Nanobody mutations against a streptococcal RusA endodeoxyribonuclease

An asparagine on a helix, one turn from a pair of leucines, marked this site on the target, a RusA family crossover junction endodeoxyribonuclease from Streptococcus. All structures and binding outcomes here were predicted by a model, and none was measured.

Target sequence: MKLTLNIEPKPQSRPRLAVVRGRASAYEKNDMRLWRRQCALLVRNQWKGKKHDAALKVKATFYIKPTKQLLNTKYKRPMLEAETIPVATLPDTDNYIKSLFDSISDAGCVWTDDGRVSEIWAKKVYSLNPRIEVEIEELHE

Starting nanobody: QVQLQESGGGLVQAGGSLRLSCAVSGISIGGYNFYWYRQAPGKQRELVAIISSQTEPAYADSAKGRFTISRDNTKNTVYLQMDNLKPEDTAVYYCNAFKRGRSYWGQGTQVTVSS

Predicted structure:
Amino acid sequence: MKLTLNIEPKPQSRPRLAVVRGRASAYEKNDMRLWRRQCALLVRNQWKGKKHDAALKVKATFYIKPTKQLLNTKYKRPMLEAETIPVATLPDTDNYIKSLFDSISDAGCVWTDDGRVSEIWAKKVYSLNPRIEVEIEELHE
Amino acid sequence: QVQLQESGGGLVQAGGSLRLSCAVSGISIGGYNFYWYRQAPGKQRELVAIISSQTEPAYADSAKGRFTISRDNTKNTVYLQMDNLKPEDTAVYYCNAFKRGRSYWGQGTQVTVSS
Repeated sequence: MKLTLNIEPKPQSRPRLAVVRGRASAYEKNDMRLWRRQCALLVRNQWKGKKHDAALKVKATFYIKPTKQLLNTKYKRPMLEAETIPVATLPDTDNYIKSLFDSISDAGCVWTDDGRVSEIWAKKVYSLNPRIEVEIEELHE
Repeated sequence: QVQLQESGGGLVQAGGSLRLSCAVSGISIGGYNFYWYRQAPGKQRELVAIISSQTEPAYADSAKGRFTISRDNTKNTVYLQMDNLKPEDTAVYYCNAFKRGRSYWGQGTQVTVSS
């Protein structure tokens, strides 16, 4: 099943530390929490399949907004519009996968646990239309 | 040329109501998913409501029970009915049409809720 999530991709941020009762404790930034909530709402709104409890393959494409420099580079505009320019800078692709998978788990309707994902294929590309496209299918045994 | 024009914003007292309209030209709304977003000063844009042709409307937790998204295909217009408004609802509200990687945005309408 294919999902098209109308949200700007956001990489998993590092936990912040705070002192609670004299001990260090990790916590998540409010903007990361808000983003994950919105992504989960989009997943839950679009998901019409069954809740998977079998081994899964996931294919994800992260459509990243262009830098100001790229927007101002006229000769690259056709490639930008075709969504063929790979993103080869930080943040790392695995941080985008982490925030996506956490959001899919929070939606509660797609899989019992992200541990069911046995195969992942992912890429990040520049796009004038930031979004996440994800395909989720069962692996045949 | 696709255009989305929001209207219906303004100043309202807490507990009051507003109806936002998103008038659409250049495309038929029946083929698109529509979103209302809002952005308060100094905050990130946040999703408020979703309407599609294929699913029931959905709402962010902050909007549930108070806001209603709807569409009128004959007027090619999407609406956001906002009831029991709170000062926290103060923001610029944006309409967004989305289909197959194509995205169109309006310029926004200001909603200000006084205490």

Numbering is sequential along each chain, with no antibody scheme. The helix carried that asparagine, N45, and the leucines L41 and L42, while target T4 and N6 lay on a strand and a loop. Each step mutated the binder, starting from the running best.

Step 1 changed I to V at position 50 in CDR2, where the isoleucine rested against target L41 and N45. Predicted binding was greatly reduced, and I50 stayed. The model could not place the variant reliably, suggesting that even a slightly shorter side chain left the helix poorly packed.

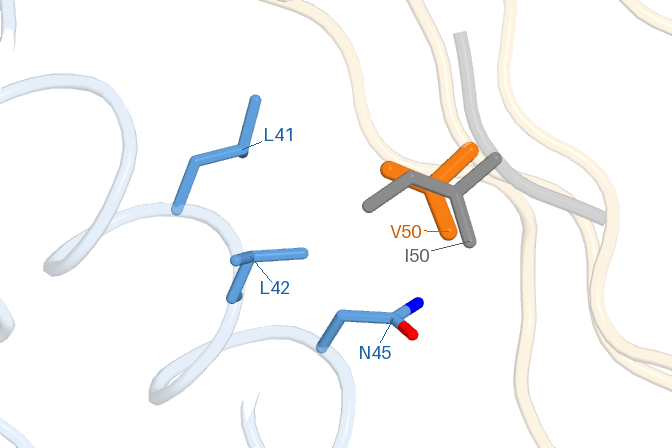
I to V at position 50, with the old side chain gray, the new one orange and target L41, L42 and N45 blue. Each close-up shows one of several predicted models, with close polar atoms joined by dashes; the text counts only contacts that most of the models share.

Step 2 combined A to D at position 58 in CDR2 with F to L at position 98 in CDR3. The alanine had touched target N45, and the phenylalanine T4, N6 and R131. The pair scored above the start and became the running best. In a shifted pose, D58 met target L41 and formed a salt bridge with R44, while L98 lay against target T4 and Q46. Target N45 lost its hydrogen bond to binder T55 and gained one to Y35. Either mutation could have driven the gain.

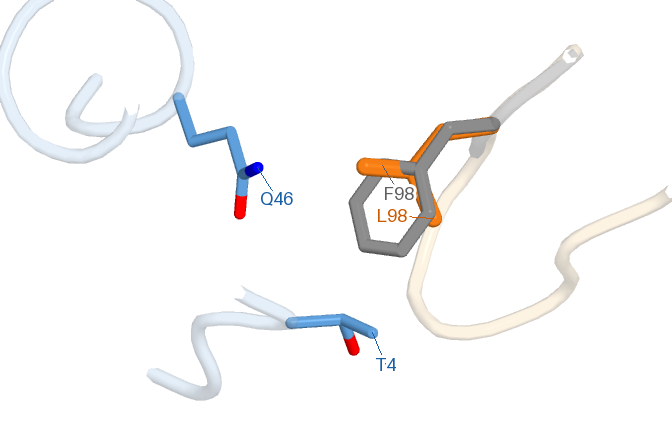
F to L at position 98 near target T4 and Q46, with the old binder laid onto the new pose.

Step 3 changed Y to I at position 35 in CDR1, D to Y at position 58 and Y to F at position 59. Y35 had packed against target L42 and N45, hydrogen bonding to the latter, D58 had paired with R44, and Y59 had grazed L41. The variant scored far below the running best and was dropped. No dependable complex emerged, perhaps because both polar links were removed.

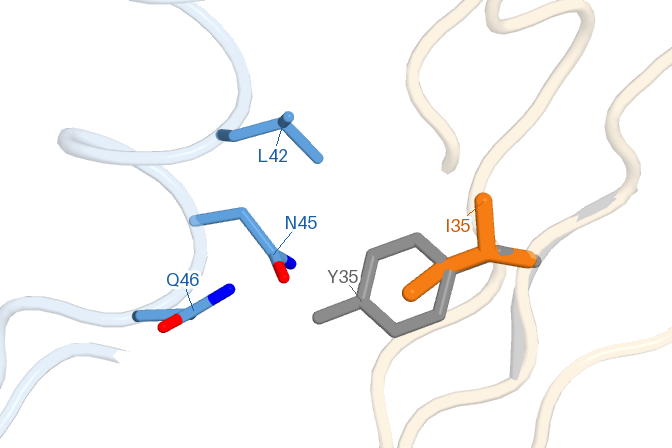
Y to I at position 35, overlaid on the earlier pose with target L42, N45 and Q46.

Step 4 changed L to A at position 98, which had contacted target T4 and Q46. By the model, this variant was far less likely to bind. Its placement was uncertain, and a methyl group was probably too small to fill the leucine's space.

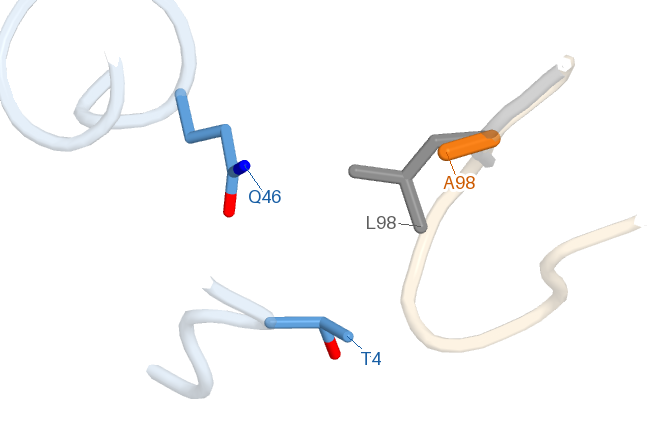
L to A at position 98, overlaid on the earlier pose with target T4 and Q46.

Step 5 brought N to Q at position 33, D to M at position 58 and G to R at position 101. N33 had hydrogen bonded to target N45, D58 had met L41 and R44, and G101 had brushed T4. Predicted binding was sharply reduced. Q33 only skimmed the target, M58 lay along the helix without a salt bridge, and R101 came near target K2. Lost polar pairing and repulsion between positive charges may both have contributed.

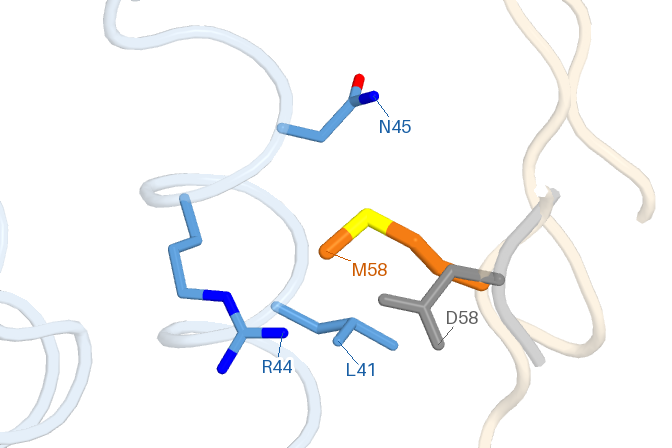
D to M at position 58, with target L41, R44 and N45.

Step 6 paired Y to W at position 35, the contact with target L42 and N45, with Y to F at position 59, at the fringe of L41. It scored far below the running best. The model found no convincing arrangement, possibly because tryptophan is bulkier and lacks tyrosine's hydroxyl.

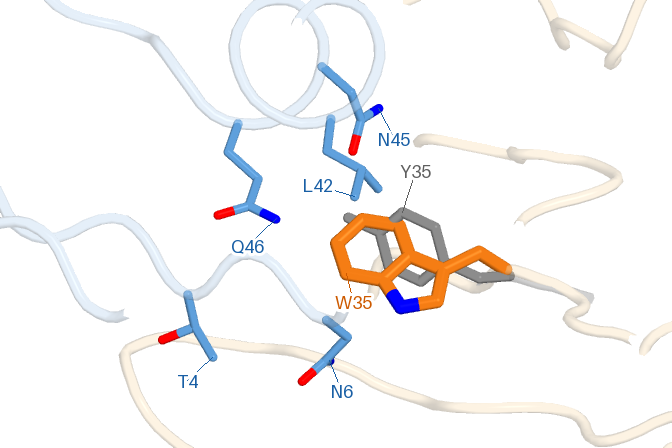
Y to W at position 35, overlaid on the earlier pose near target N6, L42 and N45.

Step 7 changed Y to W at position 59, which had grazed target L41, and S to T at position 103 in CDR3, which had hydrogen bonded to target N6. Predicted binding was reduced, and neither was kept. Both contacts survived, but binder D58 lost its packing against L41. Extra bulk at either position may have disturbed the fit.

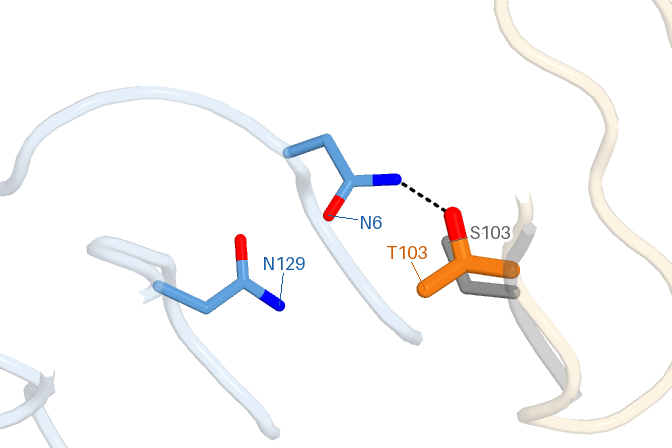
S to T at position 103, with target N6 and N129.

Step 8 made only Y to F at position 59, beside target L41. Predicted binding was essentially unchanged, and the tyrosine stayed. Phenylalanine touched L41 just as lightly, so the hydroxyl seemed dispensable. This pointed to the accompanying mutations as the trouble in steps 3 and 6.

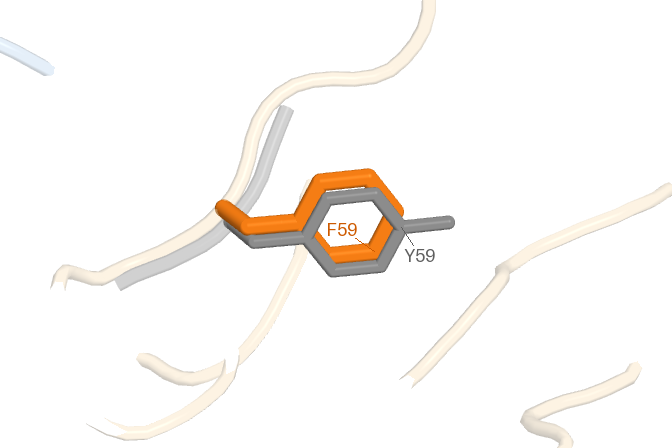
Y to F at position 59, with no target residue near enough to draw.

Step 9 changed R to D at position 100, a CDR3 residue without lasting target contact. The variant scored above the running best and replaced it. The aspartate had no stable partner either, so contacts did not explain the gain. A longer-range attraction to the target's many basic residues was one possibility.

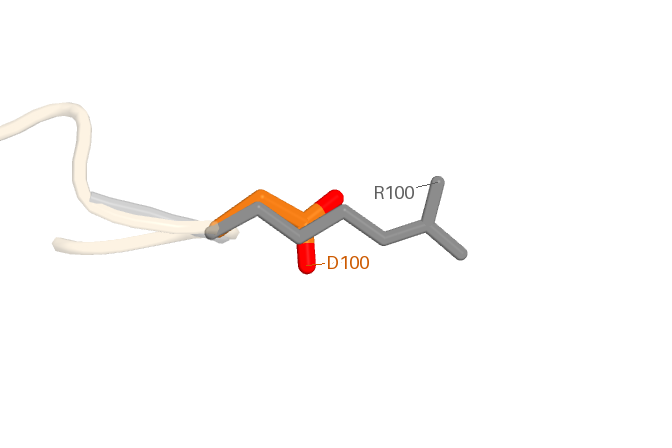
R to D at position 100, with no target residue within drawing range.

Step 10 changed Y to N at position 35, where the ring had lain against target L42 and N45. Predicted binding was greatly reduced. N35 held no consistent contact, although binder Q54 now touched target K48. Asparagine can hydrogen bond but was probably too short to reach.

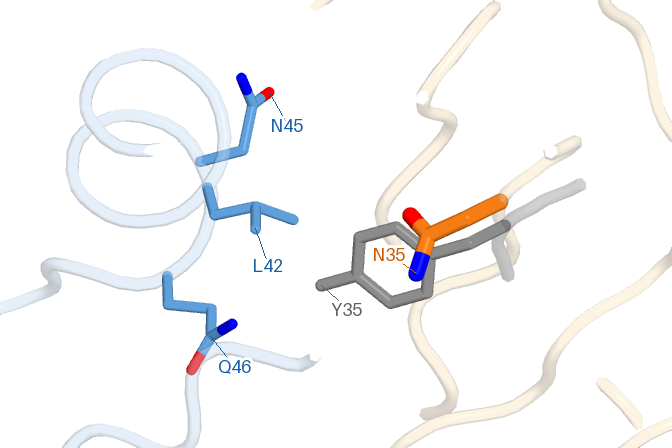
Y to N at position 35, with target L42, N45 and Q46.

Step 11 combined Y to W at position 35, D to N at position 58 and Y to I at position 59. In the running best, Y35 met target L42 and N45, D58 rested on L41, and Y59 brushed it. The model rated the variant far less likely to bind. It had no reliable pose, and although the tryptophan echoed step 6, its effect was not isolated.

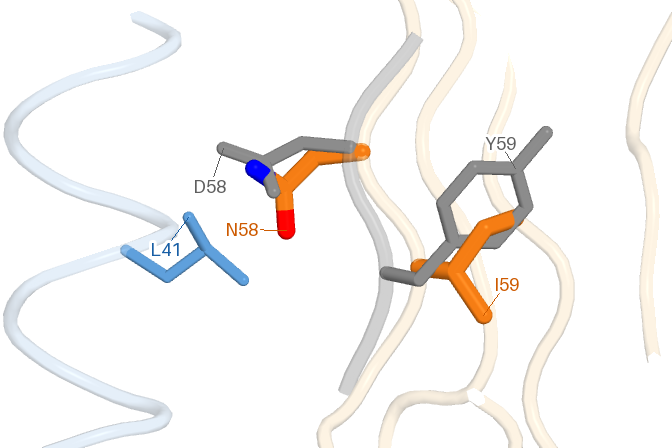
D to N at position 58 and Y to I at position 59, overlaid on the earlier pose with target L41.

Step 12 changed Y to D at position 35, the partner of target L42 and N45. It scored far below the running best. The model could not settle on a complex, plausibly because a short, charged side chain is costly to bury beside leucine.

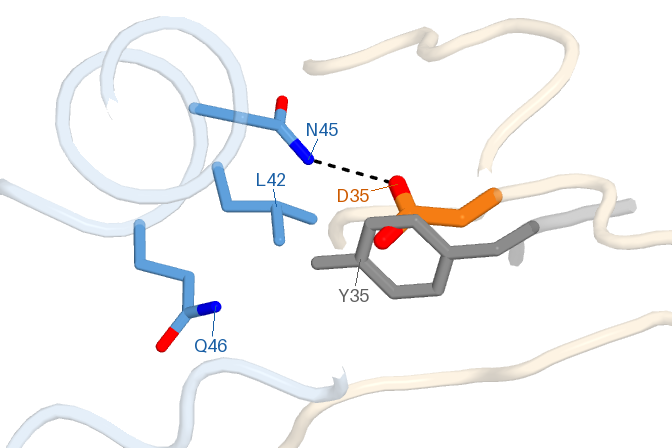
Y to D at position 35, with target L42, N45 and Q46.

Step 13 changed L to R at position 98, which had sat against target T4 and Q46. Predicted binding was much reduced, with no trustworthy pose. Together with the alanine result, this suggested a preference for moderate, uncharged bulk.

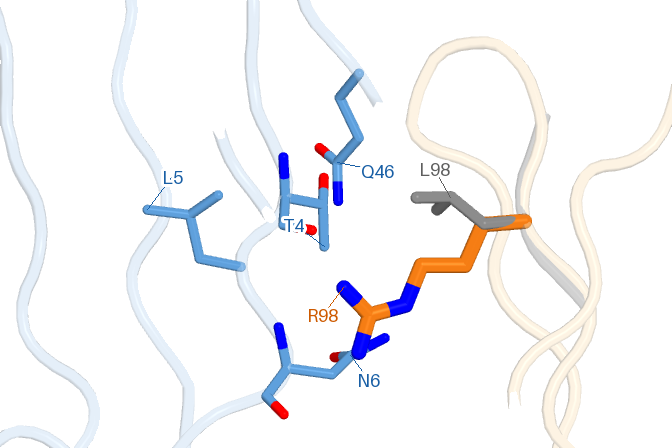
L to R at position 98, overlaid on the earlier pose with target T4, L5, N6 and Q46.

Step 14 changed Q to E at position 54, T to G at position 55 and S to N at position 103. The two CDR2 residues had lacked persistent contacts, while S103 had hydrogen bonded to target N6. Predicted binding improved, and all three were carried forward. E54 formed a salt bridge with target K48, G55 stayed free, and N103 kept the bond to N6. The new charge pair was a plausible cause, though it was not tested alone.

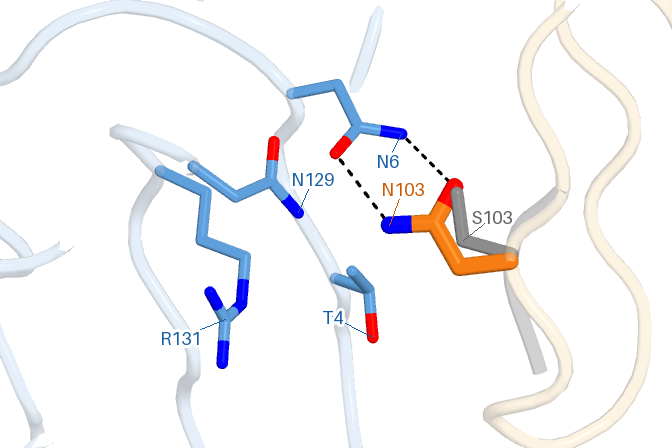
S to N at position 103, with target T4, N6, N129 and R131.

Step 15 paired I to L at position 50 with D to L at position 58. I50 had packed against target L41 and N45, and D58 had bridged to R44. The variant scored far below the running best and could not be placed with confidence. Altered branching at 50, the lost charge at 58, or both may have been responsible.

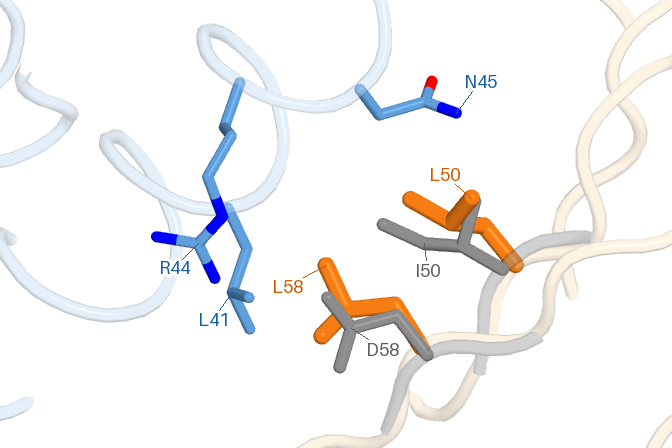
I to L at position 50 and D to L at position 58, overlaid on the earlier pose with target L41, R44 and N45.

Step 16 changed Y to H at position 35, which had packed against target L42 and N45 and hydrogen bonded to N45. By the model, it was far less likely to bind. Histidine kept the hydrogen bond but lost the packing, and binder N33 lost its bond to N45, although D58 regained contact with L41. A hydrogen bond alone apparently could not replace tyrosine's fit.

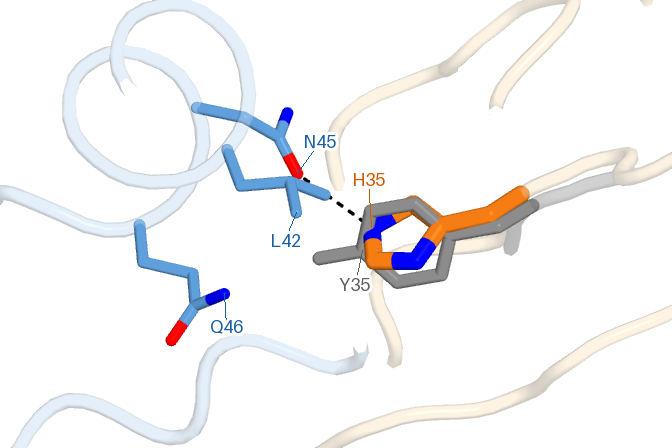
Y to H at position 35, with target L42, N45 and Q46.

The best design overall carried the mutations of steps 2, 9 and 14 (E54, G55, D58, L98, D100 and N103). It scored far above the start, with a confidently predicted interface.

Final nanobody: QVQLQESGGGLVQAGGSLRLSCAVSGISIGGYNFYWYRQAPGKQRELVAIISSEGEPDYADSAKGRFTISRDNTKNTVYLQMDNLKPEDTAVYYCNALKDGRNYWGQGTQVTVSS

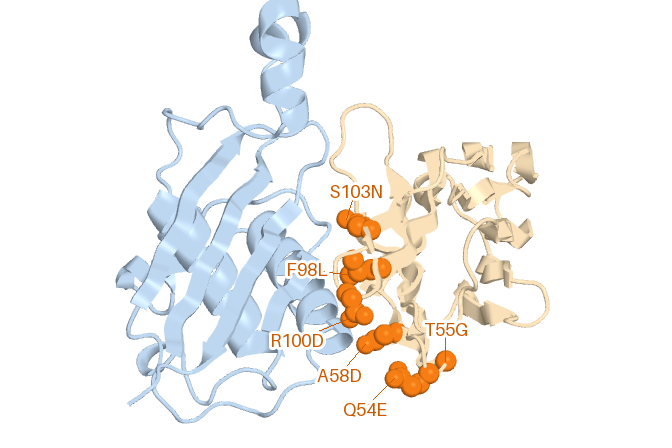
The final complex, with the target pale blue, the binder pale orange and side chains that differ from the start as orange spheres.

The predictions favored close packing around target L41, L42 and N45. Binder position 35 did best with tyrosine, which supplied both a ring and a hydrogen bond, alongside isoleucine at 50, a hydrogen-bonding asparagine at 33 and framework L47. Leucine at 98 suited target T4 and Q46, while binder Y37, N96, N103 and W105 surrounded target N6. Acidic residues complemented the target's basic ones, with binder E54, D58 and D61 pairing with K48, R44 and R37, and aspartate was preferred to arginine at 100. The predictions argued against replacing Y35, shortening I50, or putting a tiny or positively charged residue at 98. Less certainly, since these came only in combinations, they also disfavored removing the acid at 58 and adding positive charge near target K2.